User: The target is 4'-phosphopantetheinyl transferase from Desulfobacterales.

Target sequence: MKANLLHPVILTVPCQFSEFSMPQRVKGISKLSRETVFVSAHLSNLKIQTLQQASTGMPLPDNGVFWSVSHKPKYVCGVVSTAKIGIDIEEIRPQQQSMYPYVASDQEWEIIEGMRSKRAFFRCWTAKEAVLKAEGTGIVDLLKCYVIKDLGDNGMILDYHERHWLVEYYYFGNHISAIVKDEVEVCWHLI

Starting binder sequence: NSPEEYIQEMLKEFREVAKEYKDYDELPKELRKIYEKFKDRTDSGDLKYLLRFLFENFIEDNII

Expert: All structures and outcomes here are model predictions, untested by experiment.

User: Is the binder variant with Glu4→Lys, Asn57→Lys and Ile64→Val predicted to bind better?

Expert: Yes, predicted better, so it becomes the parent sequence. In helix 3, Lys57 keeps asparagine's contact with target Trp125 and adds salt bridges to target Asp88 and Glu90, plausibly outweighing repulsion from target Lys72. In helix 1, Lys4 rests against target Tyr102 and Leu143, whereas glutamate only grazed Tyr102. Terminal Val64 retains a backbone hydrogen bond to target Ser30.

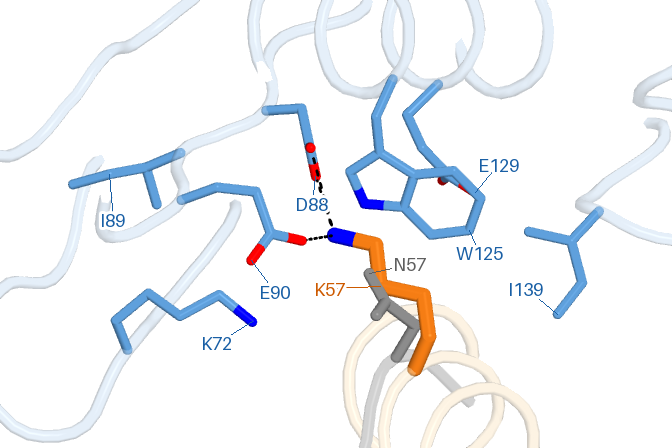
Asn57→Lys near Asp88, Glu90 and Trp125, with the old side chain gray, the new one orange and target residues blue. Only one of the repeated predictions is pictured each time, with dashes for its possible hydrogen bonds; a bond that most other predictions lack is treated as absent in the text.

User: Consider Val64→Ile. Does it raise, lower or preserve binding?

Expert: It is predicted to preserve it, and the parent sequence stays. Isoleucine trades target Gln53 for Trp67 but keeps the hydrogen bond to Ser30. Either branched side chain seems acceptable, suggesting that the earlier gain came from one or both lysines.

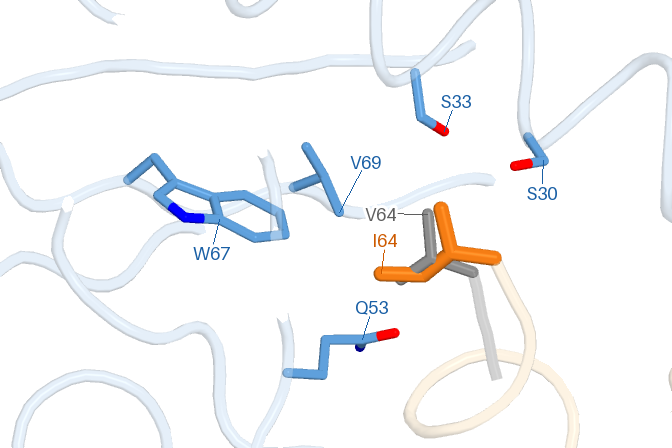
Val64→Ile beside target Ser30, Gln53, Trp67 and Val69.

User: Assess whether Gln8→Met, Leu11→Met and Val64→Pro damage binding.

Expert: They do; predicted binding suffers, and the variant cannot be placed reliably. In the parent sequence, Gln8 grazes target Val140, while Leu11 in helix 1 covers Ile139 and Val140. Methionine may fit that hydrophobic patch poorly, and proline lacks a backbone NH, which could disrupt the terminal hydrogen bond.

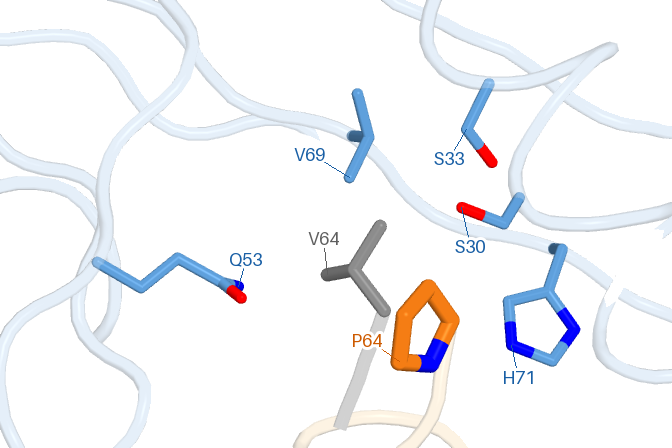
Val64→Pro near target Ser30, Gln53 and Val69.

User: Is the combination of Arg15→Lys, Tyr24→Gln, Phe53→Leu and Lys57→Glu an upgrade?

Expert: No, a predicted downgrade. Glu57 pairs with target Lys72 but faces acidic Asp88, Glu90 and Glu129. Leu53, in helix 3, loses phenylalanine's close fit against target Met99 and Trp125. Both are plausible costs, while contacts at binder positions 15 and 24 hardly change.

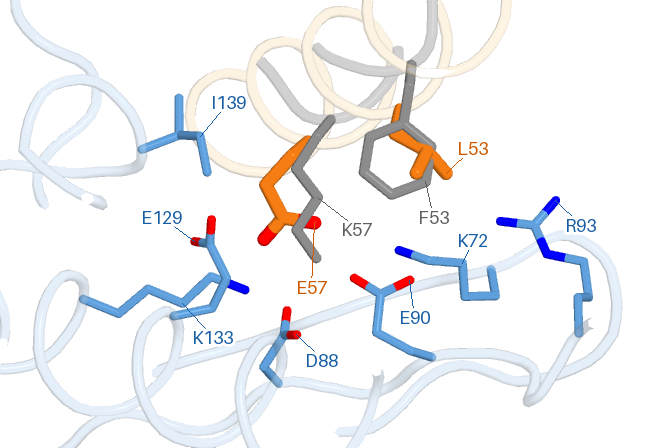
Lys57→Glu and Phe53→Leu with target Lys72, Asp88, Glu90 and Glu129.

User: Is the Arg32→Lys variant predicted to be the better binder?

Expert: No, predicted comparable, so it is not kept. This helix 2 arginine has no lasting target contact, and lysine preserves the charge while only brushing target Met22.

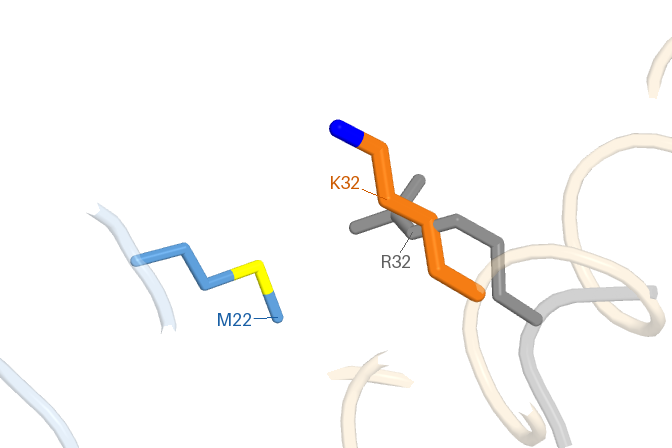
Arg32→Lys near target Met22.

User: Consider Ile7→Trp, Gln8→Ile and Val64→Glu. What happens to binding?

Expert: They are predicted to lower it, and no dependable bound arrangement emerges. Tryptophan may be too bulky where Ile7, in helix 1, meets target Tyr102. Glutamate puts charge where valine touched target Gln53 and Val69. Neither these edits nor the loss of Gln8 can be singled out.

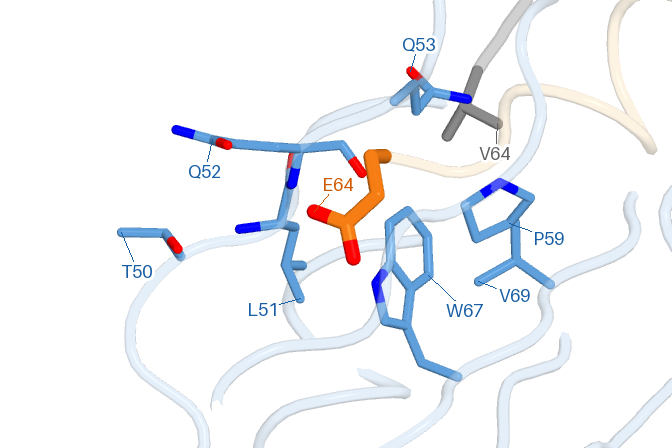
Val64→Glu, overlaid on the parent sequence's pose, near target Gln53, Trp67 and Val69.

User: Assess whether Gln8→Gly, Ala18→Val and Leu54→His damage binding.

Expert: They do; binding is expected to suffer, and the placement is again uncertain. Glycine may loosen helix 1, while histidine brings polarity to helix 3 near target Trp125 and Ile139. Ala18 only skimmed target Ser55 and Thr56, giving little clue to valine's effect.

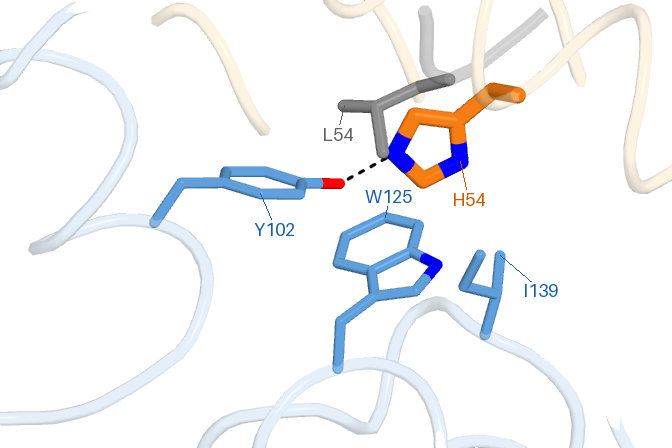
Leu54→His near target Tyr102, Trp125 and Ile139.

User: Is Leu50→Val an upgrade?

Expert: Yes, a large predicted upgrade, and the new parent sequence. Leucine at this helix 3 position touched target Met99; valine contacts both Met99 and Tyr102. Binder Phe53 also reaches target Gln95, though binder Lys4 loses target Leu143. The shorter side chain may let the helix settle better, but these modest shifts do not fully explain so large a gain.

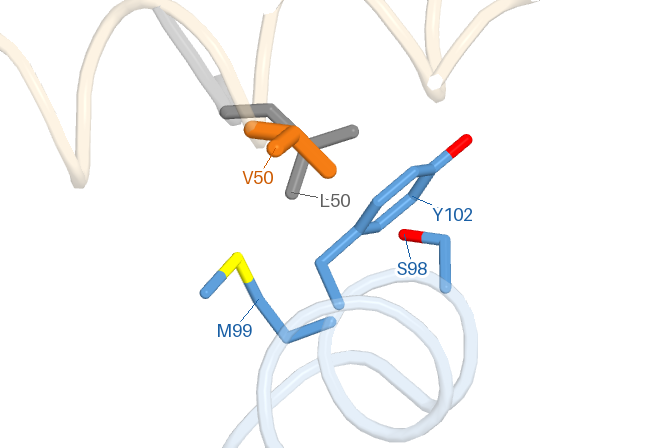
Leu50→Val beside target Ser98, Met99 and Tyr102.

User: Is the variant with Asp46→Thr, Asn62→Glu and Ile63→Met predicted to bind better?

Expert: No, predicted far worse. In helix 3, Thr46 still meets target Ser98, and Glu62 remains loosely beside target Thr56 and Gly57. In the tail, Met63 keeps target Val26 and His71. Elsewhere, binder Tyr24 loses hydrogen bonds to the backbone of target Ala54 and Ser55. That may contribute, but the edited sites offer little explanation.

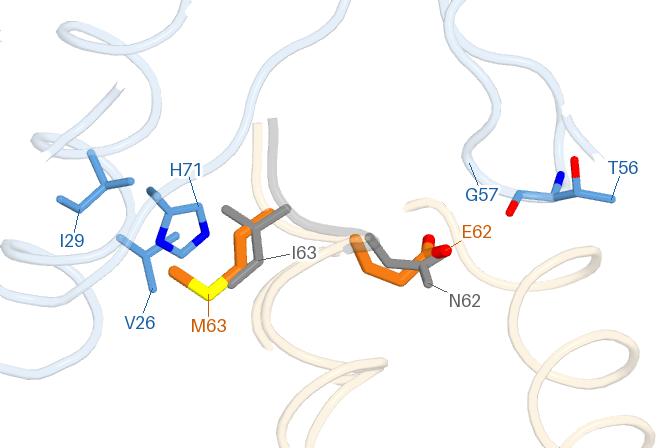
Ile63→Met and Asn62→Glu near target Val26, Thr56, Gly57 and His71.

User: Consider Gln8→Asn, Asp43→Glu and Asp61→Arg. Do they raise, lower or preserve binding?

Expert: They lower it in the predictions. Arg61, in helix 3, gives up aspartate's salt bridge with target Lys133 but pairs with target Glu129 and hydrogen-bonds to the Thr137 backbone. Loop position 43 stays off the interface. The shorter Asn8 loses the hydrogen bond that glutamine makes to the backbone of target Val140, a possible cause of the drop.

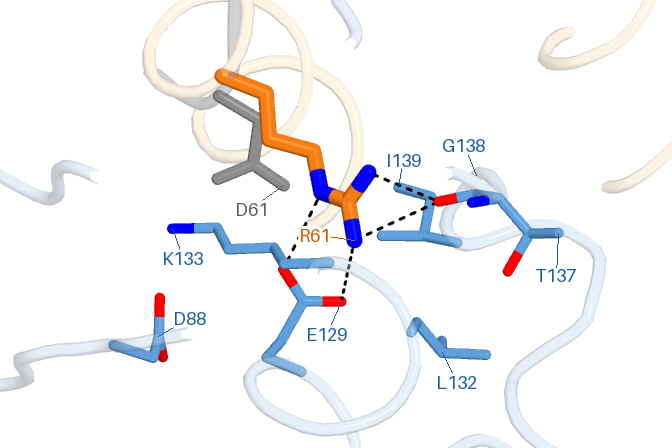
Asp61→Arg among target Glu129, Lys133, Thr137 and Ile139.

User: Assess whether Pro3→Gly, Tyr6→Leu, Leu54→Phe and Asp61→Arg damage binding.

Expert: They don't; predicted binding improves, and all four enter the parent sequence. Leu54 touched target Trp125 and Ile139, whereas the larger aromatic Phe54 spans Tyr102, Trp125 and Leu142. Arg61 makes the same contacts as before, this time with Gln8 retained, and replaces an aspartate unfavorably close to target Asp88 and Glu129. In helix 1, Gly3 eases off target Tyr102, Leu6 makes no steady contact, and Lys4 gains a hydrogen bond to the backbone of target Pro101. No single edit can take the credit.

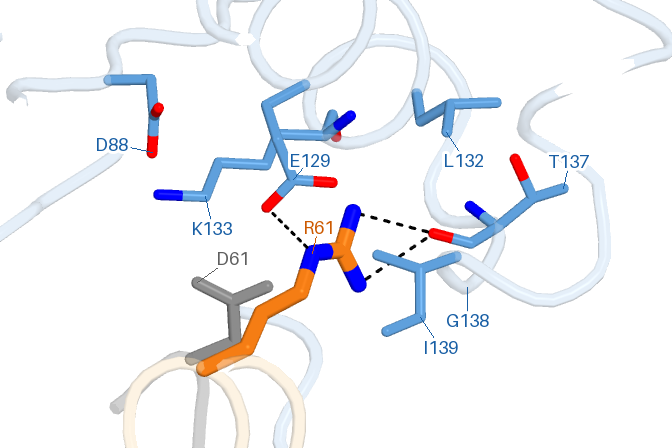
Asp61→Arg with target Asp88, Glu129, Lys133 and Thr137.

User: Is the set Lys4→Asn, Leu47→Gln, Arg61→Ala and Val64→Thr an upgrade?

Expert: No, a steep predicted downgrade. Ala61 forfeits arginine's salt bridge and hydrogen bond, and Asn4 loses target Pro101. Both Asn4 and Gln47, in helix 3, now only graze target Tyr102. Thr64 gains target Val69 and His71, apparently too little to compensate.

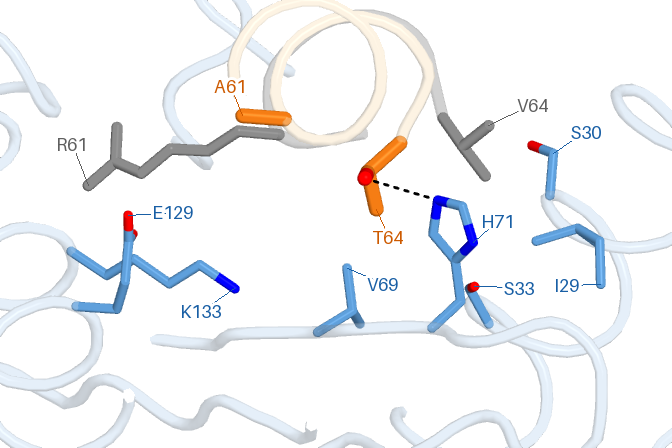
Val64→Thr and Arg61→Ala with target Val69, His71, Glu129 and Lys133.

User: Is the Ser44→Asp variant predicted to be the better binder?

Expert: No, predicted comparable, and the parent sequence stands. Neither residue at this loop position engages the target, so the added charge probably matters little.

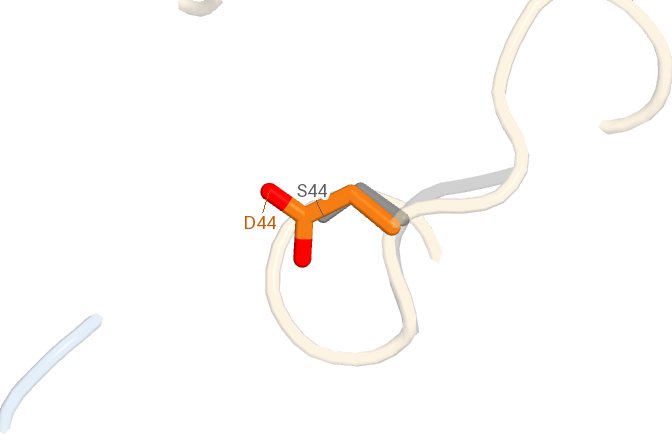
Ser44→Asp, with no target residue close enough to draw.

User: Consider Arg15→Glu, Phe58→Val and Asn62→Met. How does binding respond?

Expert: They are predicted to raise it, and are carried forward. In helix 1, Glu15 lies closer against target Val140 than arginine did. In helix 3, Val58 largely releases target Ile139, and Met62 stays peripheral near target Thr56 and Gly57. Binder Tyr24, Tyr49 and Phe54 gain contacts with target Ser55, Gln95 and Met99, respectively, so the benefit may come from an overall reseating.

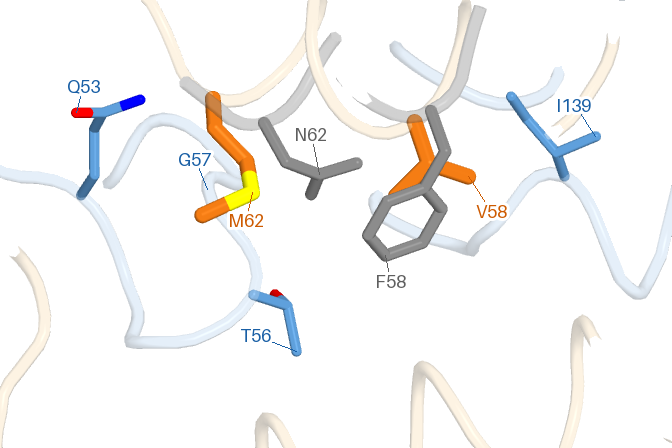
Asn62→Met and Phe58→Val near target Gln53, Thr56, Gly57 and Ile139.

User: Assess whether Ile7→Ser, Leu11→Ile and Asp46→Trp damage binding.

Expert: They do; predicted binding suffers badly. Ser7 loses target Tyr102, Ile11 loses target Ile139 and Val140, and binder Lys4 leaves target Pro101 and Tyr102. Trp46 adds target Gln96 to its Ser98 contact, but helix 1 appears to have lost its hydrophobic footing.

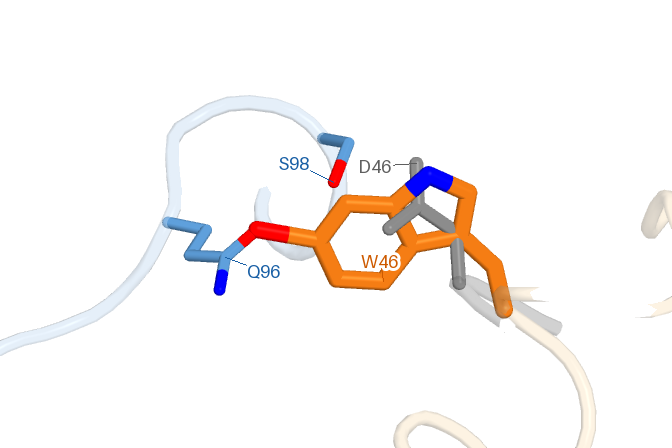
Asp46→Trp beside target Gln96 and Ser98.

User: Which design comes out best, and what does this target want?

Expert: The parent sequence that gained Glu15, Val58 and Met62 is predicted to bind far better than the start, with a confidently modelled interface.

Final sequence: NSGKELIQEMLKEFEEVAKEYKDYDELPKELRKIYEKFKDRTDSGDLKYVLRFFFEKVIERMIV

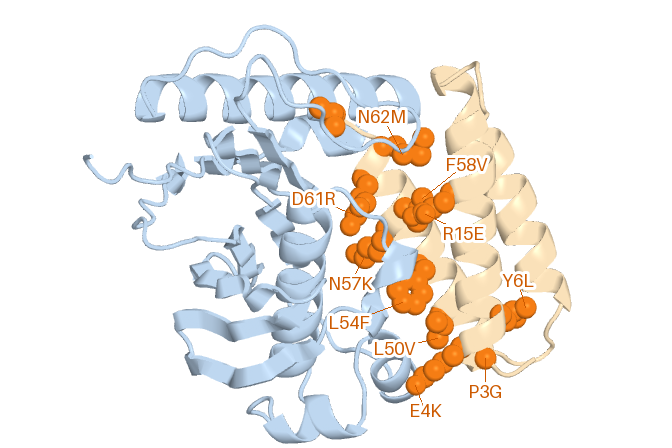
The final complex, with the target pale blue, the binder pale orange and side chains that differ from the start as orange spheres.

The predictions favor a nonpolar face on binder helix 3 against target Met99, Tyr102 and Trp125, with compact Val50 and aromatic Phe53 and Phe54, supported by Leu47. Binder Lys57 and Arg61 supply positive charge for target Glu90 and Glu129, while binder Glu60 pairs with target Lys72.

On helix 1, they favor aliphatic Ile7 and Leu11 against target Tyr102, Ile139 and Val140, with Lys4 and Gln8 long enough to hydrogen-bond to the target backbone. At the binder's tail, valine or isoleucine suits position 64.

They argue against an acid at binder position 57, polar replacements at 7, 47 or 54, shortening Lys4 or Gln8, and proline or glutamate at 64. Those warnings come from combined edits, so they are less certain than the predicted benefit of Val50.